The binding site on this target, cytochrome c, poses a problem of mixed chemistry. Nonpolar and aromatic side chains lie among acidic and basic ones, on a surface built from helices and loops. A binder has to cover the oily parts without stranding a charge or taking water from a polar group that finds no new partner.

Target sequence: MLAIAVALSLGAGGRTPAAPSPRDRALLERGRMLVAYGSCNDCHTPGWRESDAFPAARWMTGTAIGFRGPWGTIYPTNVRLRFQQSTESDWLHEIATRAGHPPMKWTDLRALGLDDRRAIYRFIRSLGPAGAPAPRDVPPGREPATPYYDVNPQPAG

Starting sequence of the 65-residue minibinder: RKYKEIFKEFIKNSDKPVLKFLLRRTKFQLKIYGNGSTSKKSKKRVKIKRKKAEEIYKLLKAALA

Computed backbone of the complex, before any changes:
Amino acid sequence: MLAIAVALSLGAGGRTPAAPSPRDRALLERGRMLVAYGSCNDCHTPGWRESDAFPAARWMTGTAIGFRGPWGTIYPTNVRLRFQQSTESDWLHEIATRAGHPPMKWTDLRALGLDDRRAIYRFIRSLGPAGAPAPRDVPPGREPATPYYDVNPQPAG
Amino acid sequence: RKYKEIFKEFIKNSDKPVLKFLLRRTKFQLKIYGNGSTSKKSKKRVKIKRKKAEEIYKLLKAALA
Repeated sequence: MLAIAVALSLGAGGRTPAAPSPRDRALLERGRMLVAYGSCNDCHTPGWRESDAFPAARWMTGTAIGFRGPWGTIYPTNVRLRFQQSTESDWLHEIATRAGHPPMKWTDLRALGLDDRRAIYRFIRSLGPAGAPAPRDVPPGREPATPYYDVNPQPAG
Repeated sequence: RKYKEIFKEFIKNSDKPVLKFLLRRTKFQLKIYGNGSTSKKSKKRVKIKRKKAEEIYKLLKAALA
């Protein structure tokens, strides 16, 4: 739910937060749509593969269920915690510079214009922190200590 | 409103950079969902999600044509 207009009719002694502008609300909604349609939840939101959808409040917390493939076992990061520790500029820089490897392809985000890259950051940041850090990745050849999805290529039929 | 109808409206109003982003993401999603599931319940859901991603992929390809 994006309708967080905090219009306080009583400015009692302290500061009153400004209501989000229509532009700010539109940018947050834009970010929400890009995250949803950009398939970010498929990996970064626990349980997404086994359910239809969750409210945005549950989105993007990373997962302790690994994605096991030729790369070892990879854990999608808790983006909500990561964005508490990094800035919008850090995000734009990562998109511009990081190499993409399966399963996370940073280069896909480069197709977006700058305002849309900002919209993604602002939306996820607006959700606030939640959940715990994801486990560290496990290199190929080592058995993970966690459950995992097996995403190796399947044998031909 | 149905998801598919809302999605079609979104892509109709989207510029080509957004459509290319979504296409790349959906193509990657198809690869991930096409390769893996380890439980009976998970396999059924993954198959449903794969079919949805295939439909989305077709819609995006058409919009970019």

All structures and binding effects described here are predicted by computation, and none is an experimental result.

The binder has three helices. At the start, the first lies against the target's Met33, Leu34 and Tyr37, the second runs from the target's Asp108 to Asp42, and the third meets target residues 48 to 52. Each step alters the binder and is compared with the parent sequence, the best design up to that point. Changes are carried forward only when they improve on it.

## Step 1: Arg25

With p.Arg25Lys, predicted affinity is essentially unchanged. In the binder's second helix, Arg25 forms a salt bridge with the target's Asp108 and a hydrogen bond to the backbone of target Gly38. Lysine keeps the bridge and gives up the hydrogen bond, which suggests that either cation can serve here.

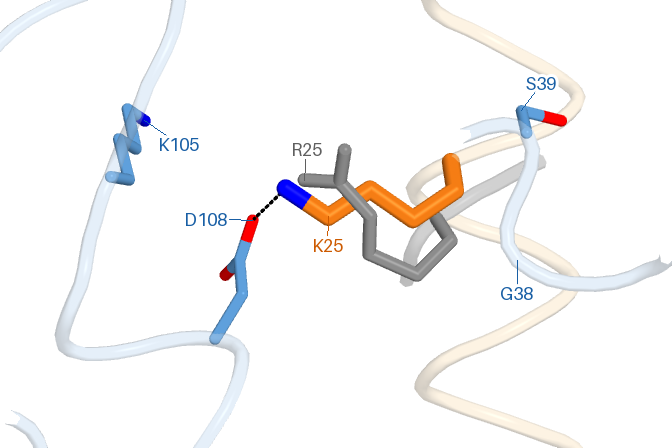
The p.Arg25Lys change beside target Gly38, Ser39 and Asp108, with the old side chain gray, the new one orange and target residues blue. Throughout, dashed lines are the polar contacts of just the one model drawn; the text counts only contacts that most of the models share.

## Step 2: Phe21

The change p.Phe21Ala comes out level in the prediction. Phe21, in the second helix, covers the target's Gly38, Asp108, Leu109 and Leu112, whereas alanine reaches only Asp108. Removing so much nonpolar surface would ordinarily carry a cost. Small rearrangements elsewhere may compensate, but the contacts offer no clear explanation.

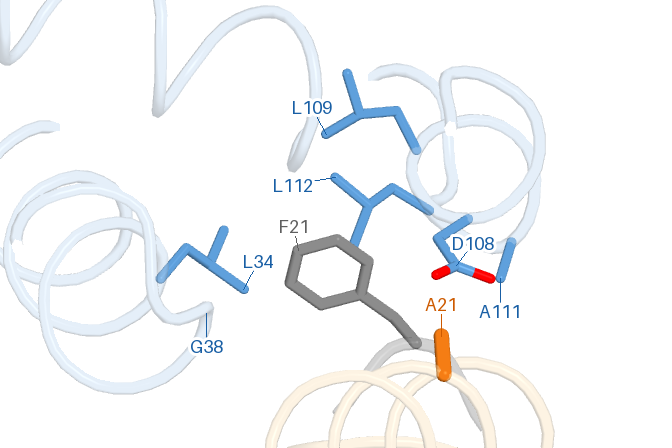
The p.Phe21Ala change with target Gly38, Asp108, Leu109 and Leu112.

## Step 3: Ile6

The substitution p.Ile6Glu is expected to enhance affinity greatly. Ile6, in the first helix, only grazes the target's Tyr37. Glutamate hydrogen-bonds to that tyrosine, lies against it and target Met33, and forms a salt bridge with target Arg32. These polar partners apparently outweigh the like charge of the target's nearby Glu29. Glu6 enters the parent sequence.

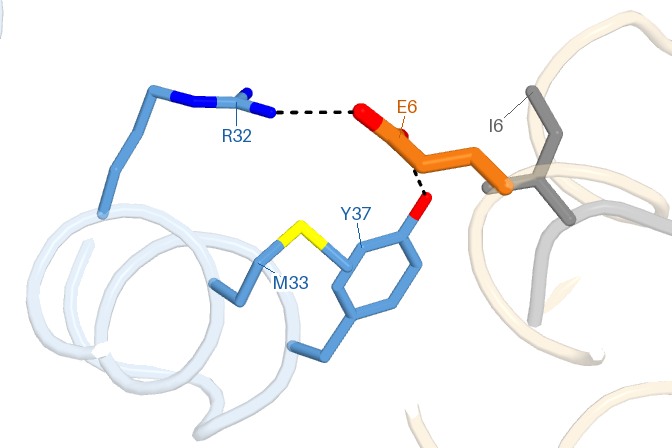
The p.Ile6Glu change with target Arg32, Met33 and Tyr37.

## Step 4: Phe7 and Tyr33

The modelled interface deteriorates with p.Phe7Trp/p.Tyr33Ala. In the first helix, tryptophan rests against the target's Tyr37 as phenylalanine does. In the second, alanine loses the tyrosine's hydrogen bond to target Asp42 and most of its contact with target Arg49. The binder's Glu6 also loses its salt bridge, so the cost could come from either change.

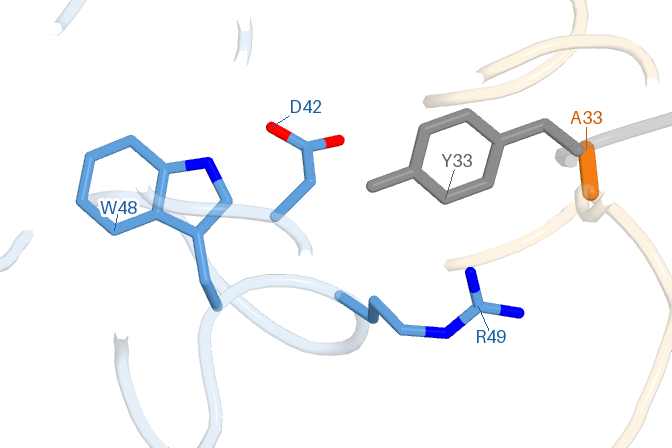
The p.Tyr33Ala change with target Asp42, Trp48 and Arg49.

## Step 5: Arg45

Predicted affinity holds steady after p.Arg45Asn. From the third helix, Arg45 touches the target's Glu50 and Ser51 and pairs with its Asp52. Asparagine trades that salt bridge for a hydrogen bond to the backbone of target Glu50. The ion pair seems dispensable, perhaps because water competes for both charges.

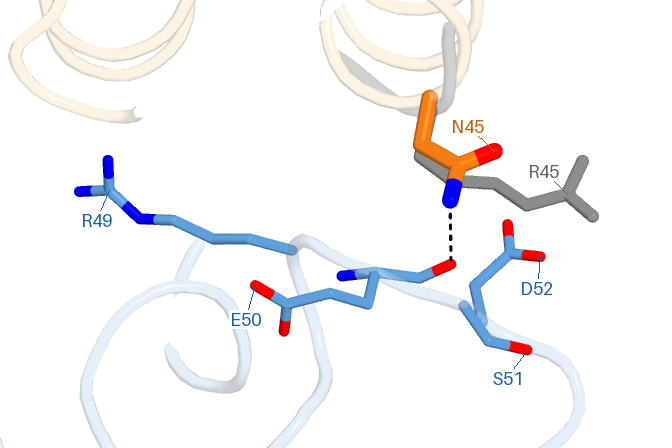
The p.Arg45Asn change beside target Glu50, Ser51 and Asp52.

## Step 6: Glu6 and Arg45

The pair p.Glu6Leu/p.Arg45Tyr comes out behind in the prediction. Leucine cannot reproduce the glutamate's bonds to the target's Arg32 and Tyr37, and hardly reaches the latter. Tyrosine lies along target residues 50 to 52 without a salt bridge. Given steps 3 and 5, position 6 is the likelier source of the loss.

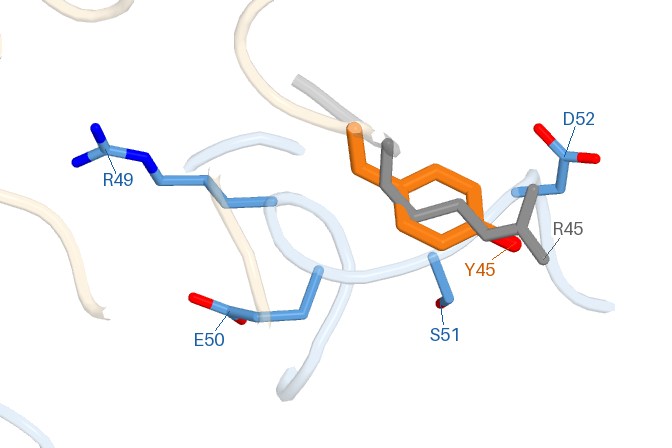
The p.Arg45Tyr change beside target Glu50, Ser51 and Asp52.

## Step 7: Arg25 and Ser42

With p.Arg25Lys/p.Ser42Asn, the modelled interface improves. Lys25 retains the salt bridge to the target's Asp108 and lies against its Gly38 and Ser39, though without the former hydrogen bonds. In a binder loop, Asn42 makes fuller contact with target Glu50 than serine does. Lysine alone is neutral in step 1, hinting at a role for asparagine, but that step has a different parent and Asn42 is never tried alone. Both changes join the parent sequence.

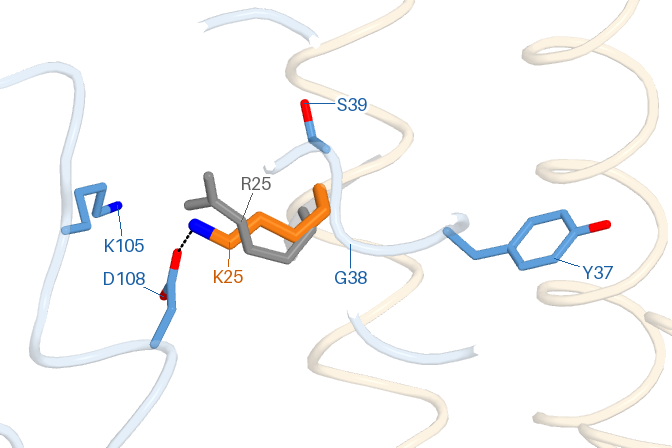
The p.Arg25Lys change with target Gly38, Ser39 and Asp108.

## Step 8: Ile32

The change p.Ile32Gln is expected to reduce affinity. Ile32, in the second helix, sits against the target's Asp42 and Arg49, while glutamine keeps only a faint touch on Arg49. The binder's neighbouring Tyr33 also loses some contact with Asp42. Even between charged residues, a branched hydrocarbon seems to fit better than a flexible amide.

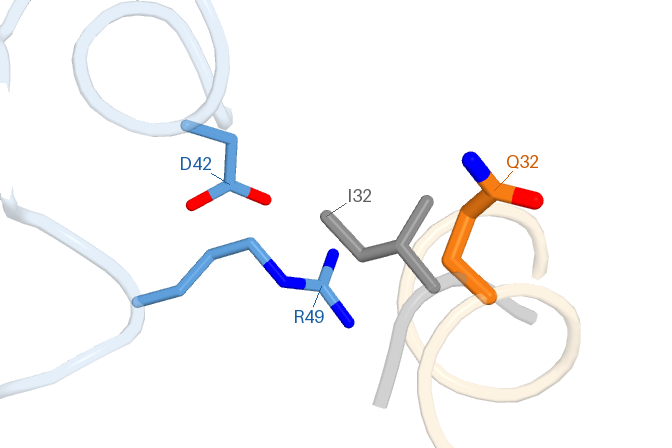
The p.Ile32Gln change with target Asp42 and Arg49.

## Step 9: Phe10 and Tyr33

Predicted affinity decreases sharply with p.Phe10Ala/p.Tyr33Arg, and the binder shifts on the target. Phe10, in the first helix, spans the target's Arg30, Met33 and Leu34; alanine keeps only Met33. Arginine at binder position 33 loses the hydrogen bond to target Asp42 and scarcely meets target Arg49. Two aromatic contacts go at once, so their shares cannot be separated.

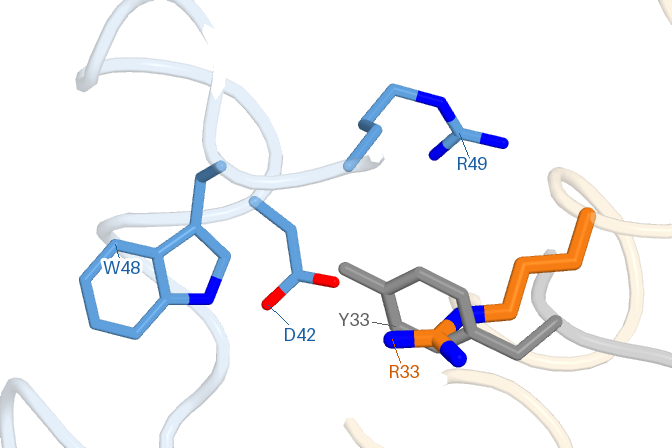
The p.Tyr33Arg change with target Asp42, Trp48 and Arg49.

## Step 10: Lys31 and Arg45

The combination p.Lys31Tyr/p.Arg45Phe leaves predicted affinity about where it is. Lys31, in the second helix, has no stable partner, whereas tyrosine hydrogen-bonds to the backbone of the target's Asn152 and touches its Gln154 and Pro155. Phe45 replaces the salt bridge to target Asp52 with simple contact. The wider footprint brings no net benefit.

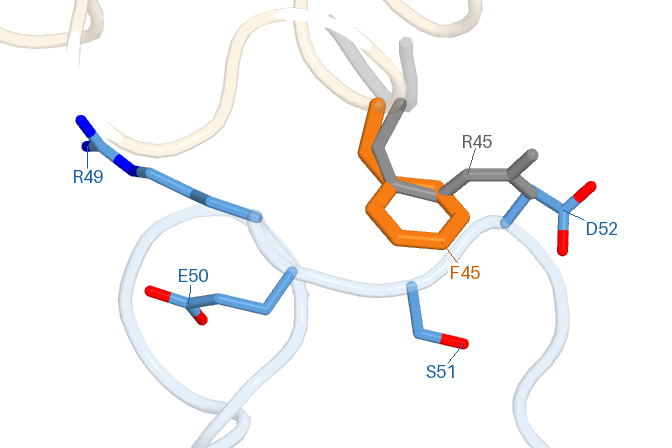
The p.Arg45Phe change near target Glu50, Ser51 and Asp52.

## Step 11: Glu6 and Leu22

The modelled interface deteriorates markedly under p.Glu6Asp/p.Leu22Phe. Aspartate keeps the charge but is a methylene shorter, and the bonds to the target's Arg32 and Tyr37 disappear. In the second helix, Phe22 extends the leucine's contact with target Tyr37 to Leu34 and Gly38. Insufficient reach at position 6 is a plausible cause, although crowding by the new ring cannot be excluded.

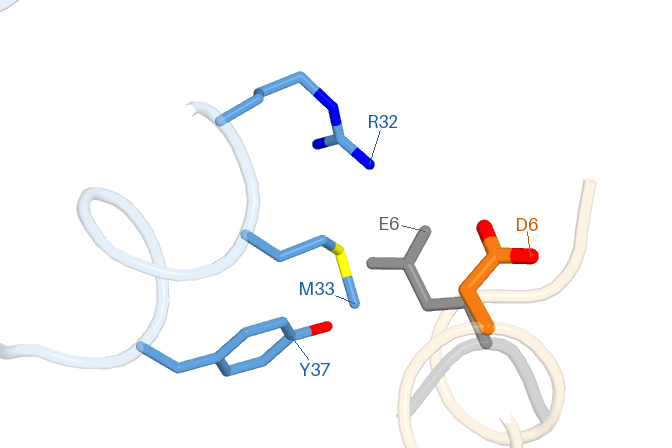
The p.Glu6Asp change with target Arg32, Met33 and Tyr37.

## Step 12: Arg1

For p.Arg1Gln, the prediction shows no appreciable difference. Neither side chain at the binder's amino terminus makes a lasting contact with the target, so the lost charge presumably has little to act on.

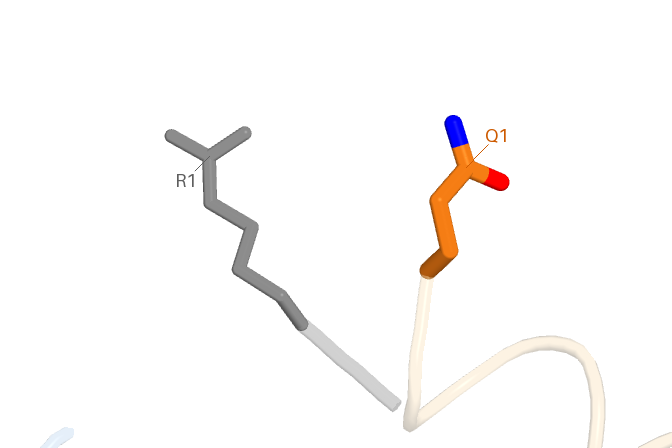
The p.Arg1Gln change, with the old binder laid onto the new pose and no target residue near enough to draw.

## Step 13: Gln29 and Ile32

The double change p.Gln29Asp/p.Ile32Val falls far behind in the prediction. Gln29, in the second helix, hydrogen-bonds to the target's Asp42. Aspartate bonds to target Ser39 instead and places a negative charge beside Asp42. The smaller Val32 keeps target Arg49 but loses Asp42. Repulsion and poorer packing around the same carboxylate may both contribute.

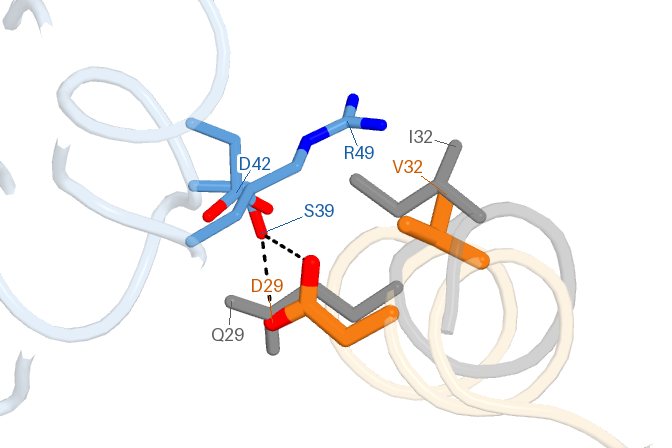
The p.Gln29Asp/p.Ile32Val changes with target Ser39, Asp42 and Arg49.

## Step 14: Arg45

On its own, p.Arg45Phe is expected to leave affinity much the same. The ring lies along the target's Glu50, Ser51 and Asp52, as arginine does, but forms no salt bridge. This supports the view that position 45 needs no charge, and implies that the binder's Tyr31 adds little in step 10.

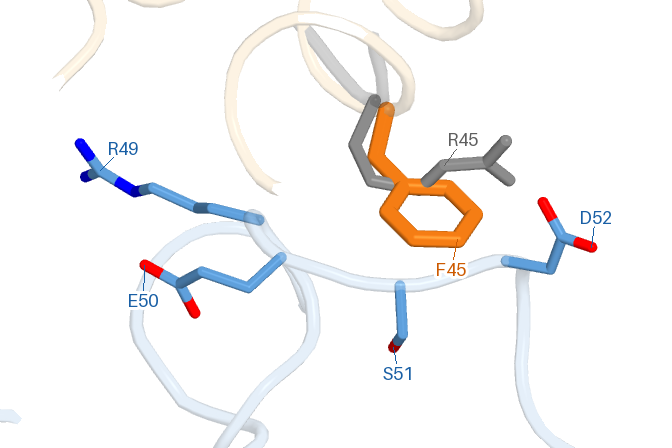
The p.Arg45Phe change alongside target Glu50, Ser51 and Asp52.

## Step 15: Phe10 and Phe28

Predicted affinity decreases with p.Phe10Asp/p.Phe28Asn. Asp10 keeps the target's Met33 but loses its Arg30 and Leu34, and Asn28, in the second helix, gives up the ring's contact with target Cys43. The binder's Glu6 also parts from target Tyr37. Small polar groups probably cover these surfaces poorly, though neither change is isolated.

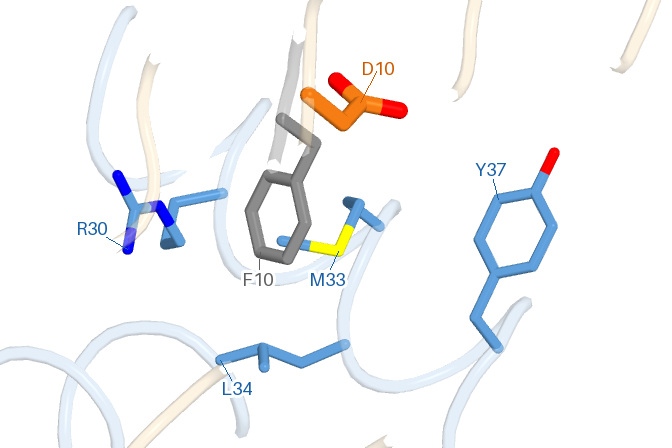
The p.Phe10Asp change with target Arg30, Met33, Leu34 and Tyr37.

## Step 16: Ser14

The modelled interface is neither better nor worse with p.Ser14Leu. Ser14, in the loop after the first helix, hydrogen-bonds to the target's Arg30, which leucine merely brushes. That bond appears to be worth little, or is offset by a new contact between the binder's Val18 and target Leu112.

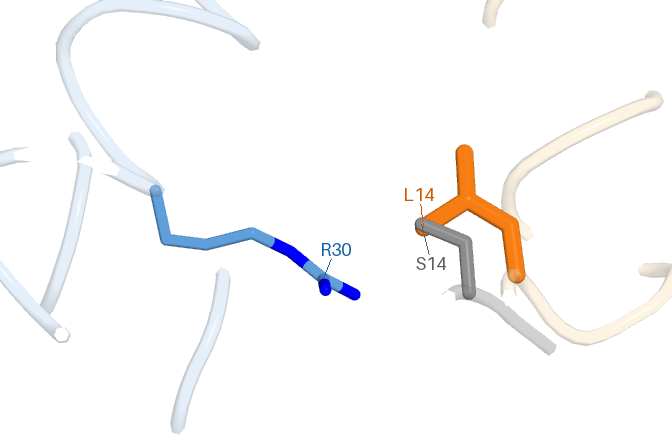
The p.Ser14Leu change beside target Arg30.

## Step 17: Leu60

The substitution p.Leu60Ser is expected to reduce affinity severely. Neither residue at this third-helix position has a steady contact with the target, so direct interactions do not explain the result. Leucine may support the binder's own core, which a small polar residue would loosen. Consistent with that, the binder's Lys25 loses target Ser39 and its Ile32 loses target Asp42.

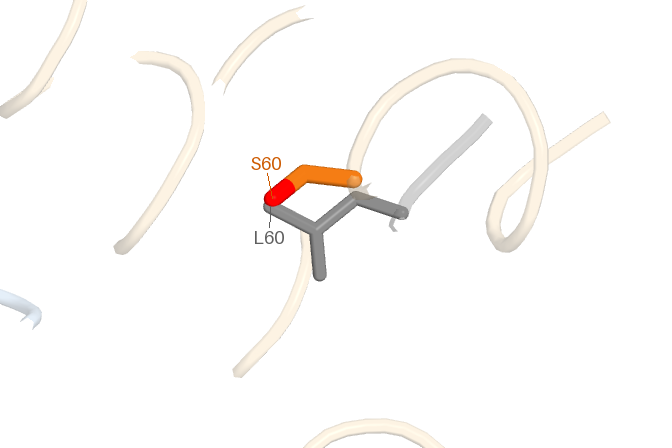
The p.Leu60Ser change, with no target residue close enough to be drawn.

## Step 18: Lys25 and Tyr33

With p.Lys25Leu/p.Tyr33Leu, predicted affinity drops steeply. Leu25 stays beside the target's Gly38 and gains a backbone hydrogen bond to its Ser39, but has no charge to offer target Asp108. Leu33 still touches target Arg49 but lacks a hydroxyl for target Asp42. Each carboxylate loses a polar partner, and either loss could account for the result.

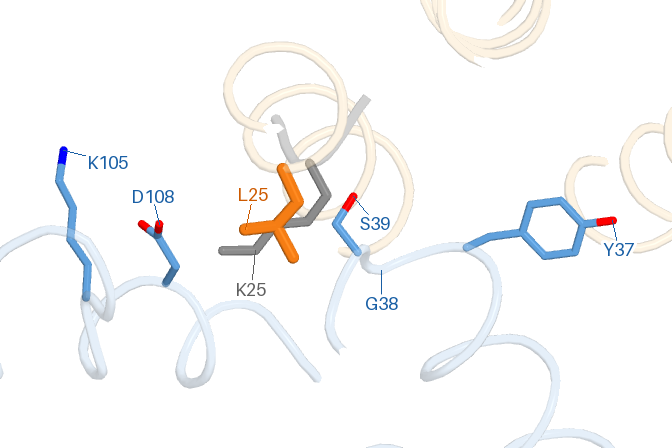
The p.Lys25Leu change with target Gly38, Ser39 and Asp108.

## Step 19: Glu6 and Arg45

The pair p.Glu6Leu/p.Arg45Lys comes out far behind in the prediction. Leucine again forfeits the bonds to the target's Arg32 and Tyr37. Lys45, although positive, touches only target Glu50 and makes no bridge to Asp52. Since asparagine and phenylalanine are tolerated at position 45, losing Glu6 is the more probable cause, though the contacts leave unclear why the drop exceeds that of step 6.

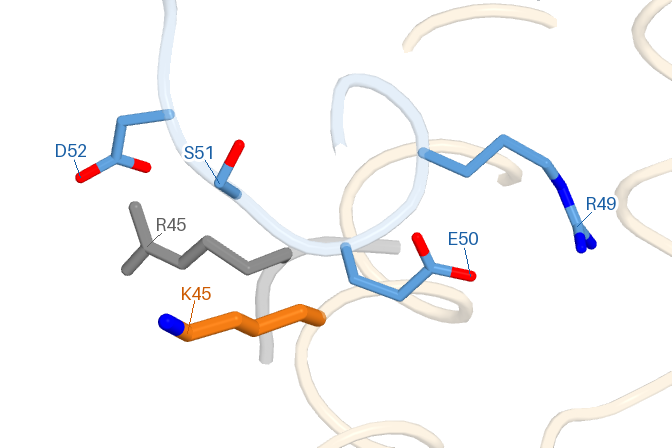
The p.Arg45Lys change near target Glu50, Ser51 and Asp52.

## The final design and the needs of the site

The best design is that of step 7, carrying p.Ile6Glu/p.Arg25Lys/p.Ser42Asn. It comes out far ahead of the start in the prediction, and its interface is modelled with confidence.

Final sequence: RKYKEEFKEFIKNSDKPVLKFLLRKTKFQLKIYGNGSTSKKNKKRVKIKRKKAEEIYKLLKAALA

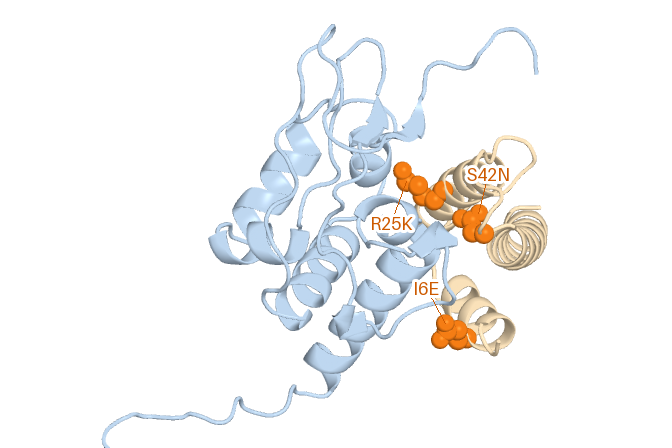
The whole final complex, with the target pale blue, the binder pale orange and the side chains that differ from the start as orange spheres.

The predictions most clearly favor glutamate at binder position 6, where it has the length and polarity to engage the target's Arg32 and Tyr37. Designs with isoleucine, leucine or aspartate there all fare worse. They also favor isoleucine at position 32, against the target's Asp42 and Arg49, and leucine at position 60, probably for the sake of the fold.

From paired changes, and so less certainly, the predictions favor these binder residues: a phenylalanine at 10 over target Met33 and Leu34, a cation at 25 for target Asp108, glutamine at 29 and tyrosine at 33 as hydrogen-bond donors to target Asp42, and asparagine at 42 beside target Glu50. Binder positions 1, 14, 21, 31 and 45 tolerate the replacements that leave the rest of the interface intact, so a visible contact is not always a necessary one. What the predictions counsel against is shrinking the aromatic side chains at 10 and 33, removing polar partners from the target's Asp42 and Asp108, and placing another acid beside Asp42.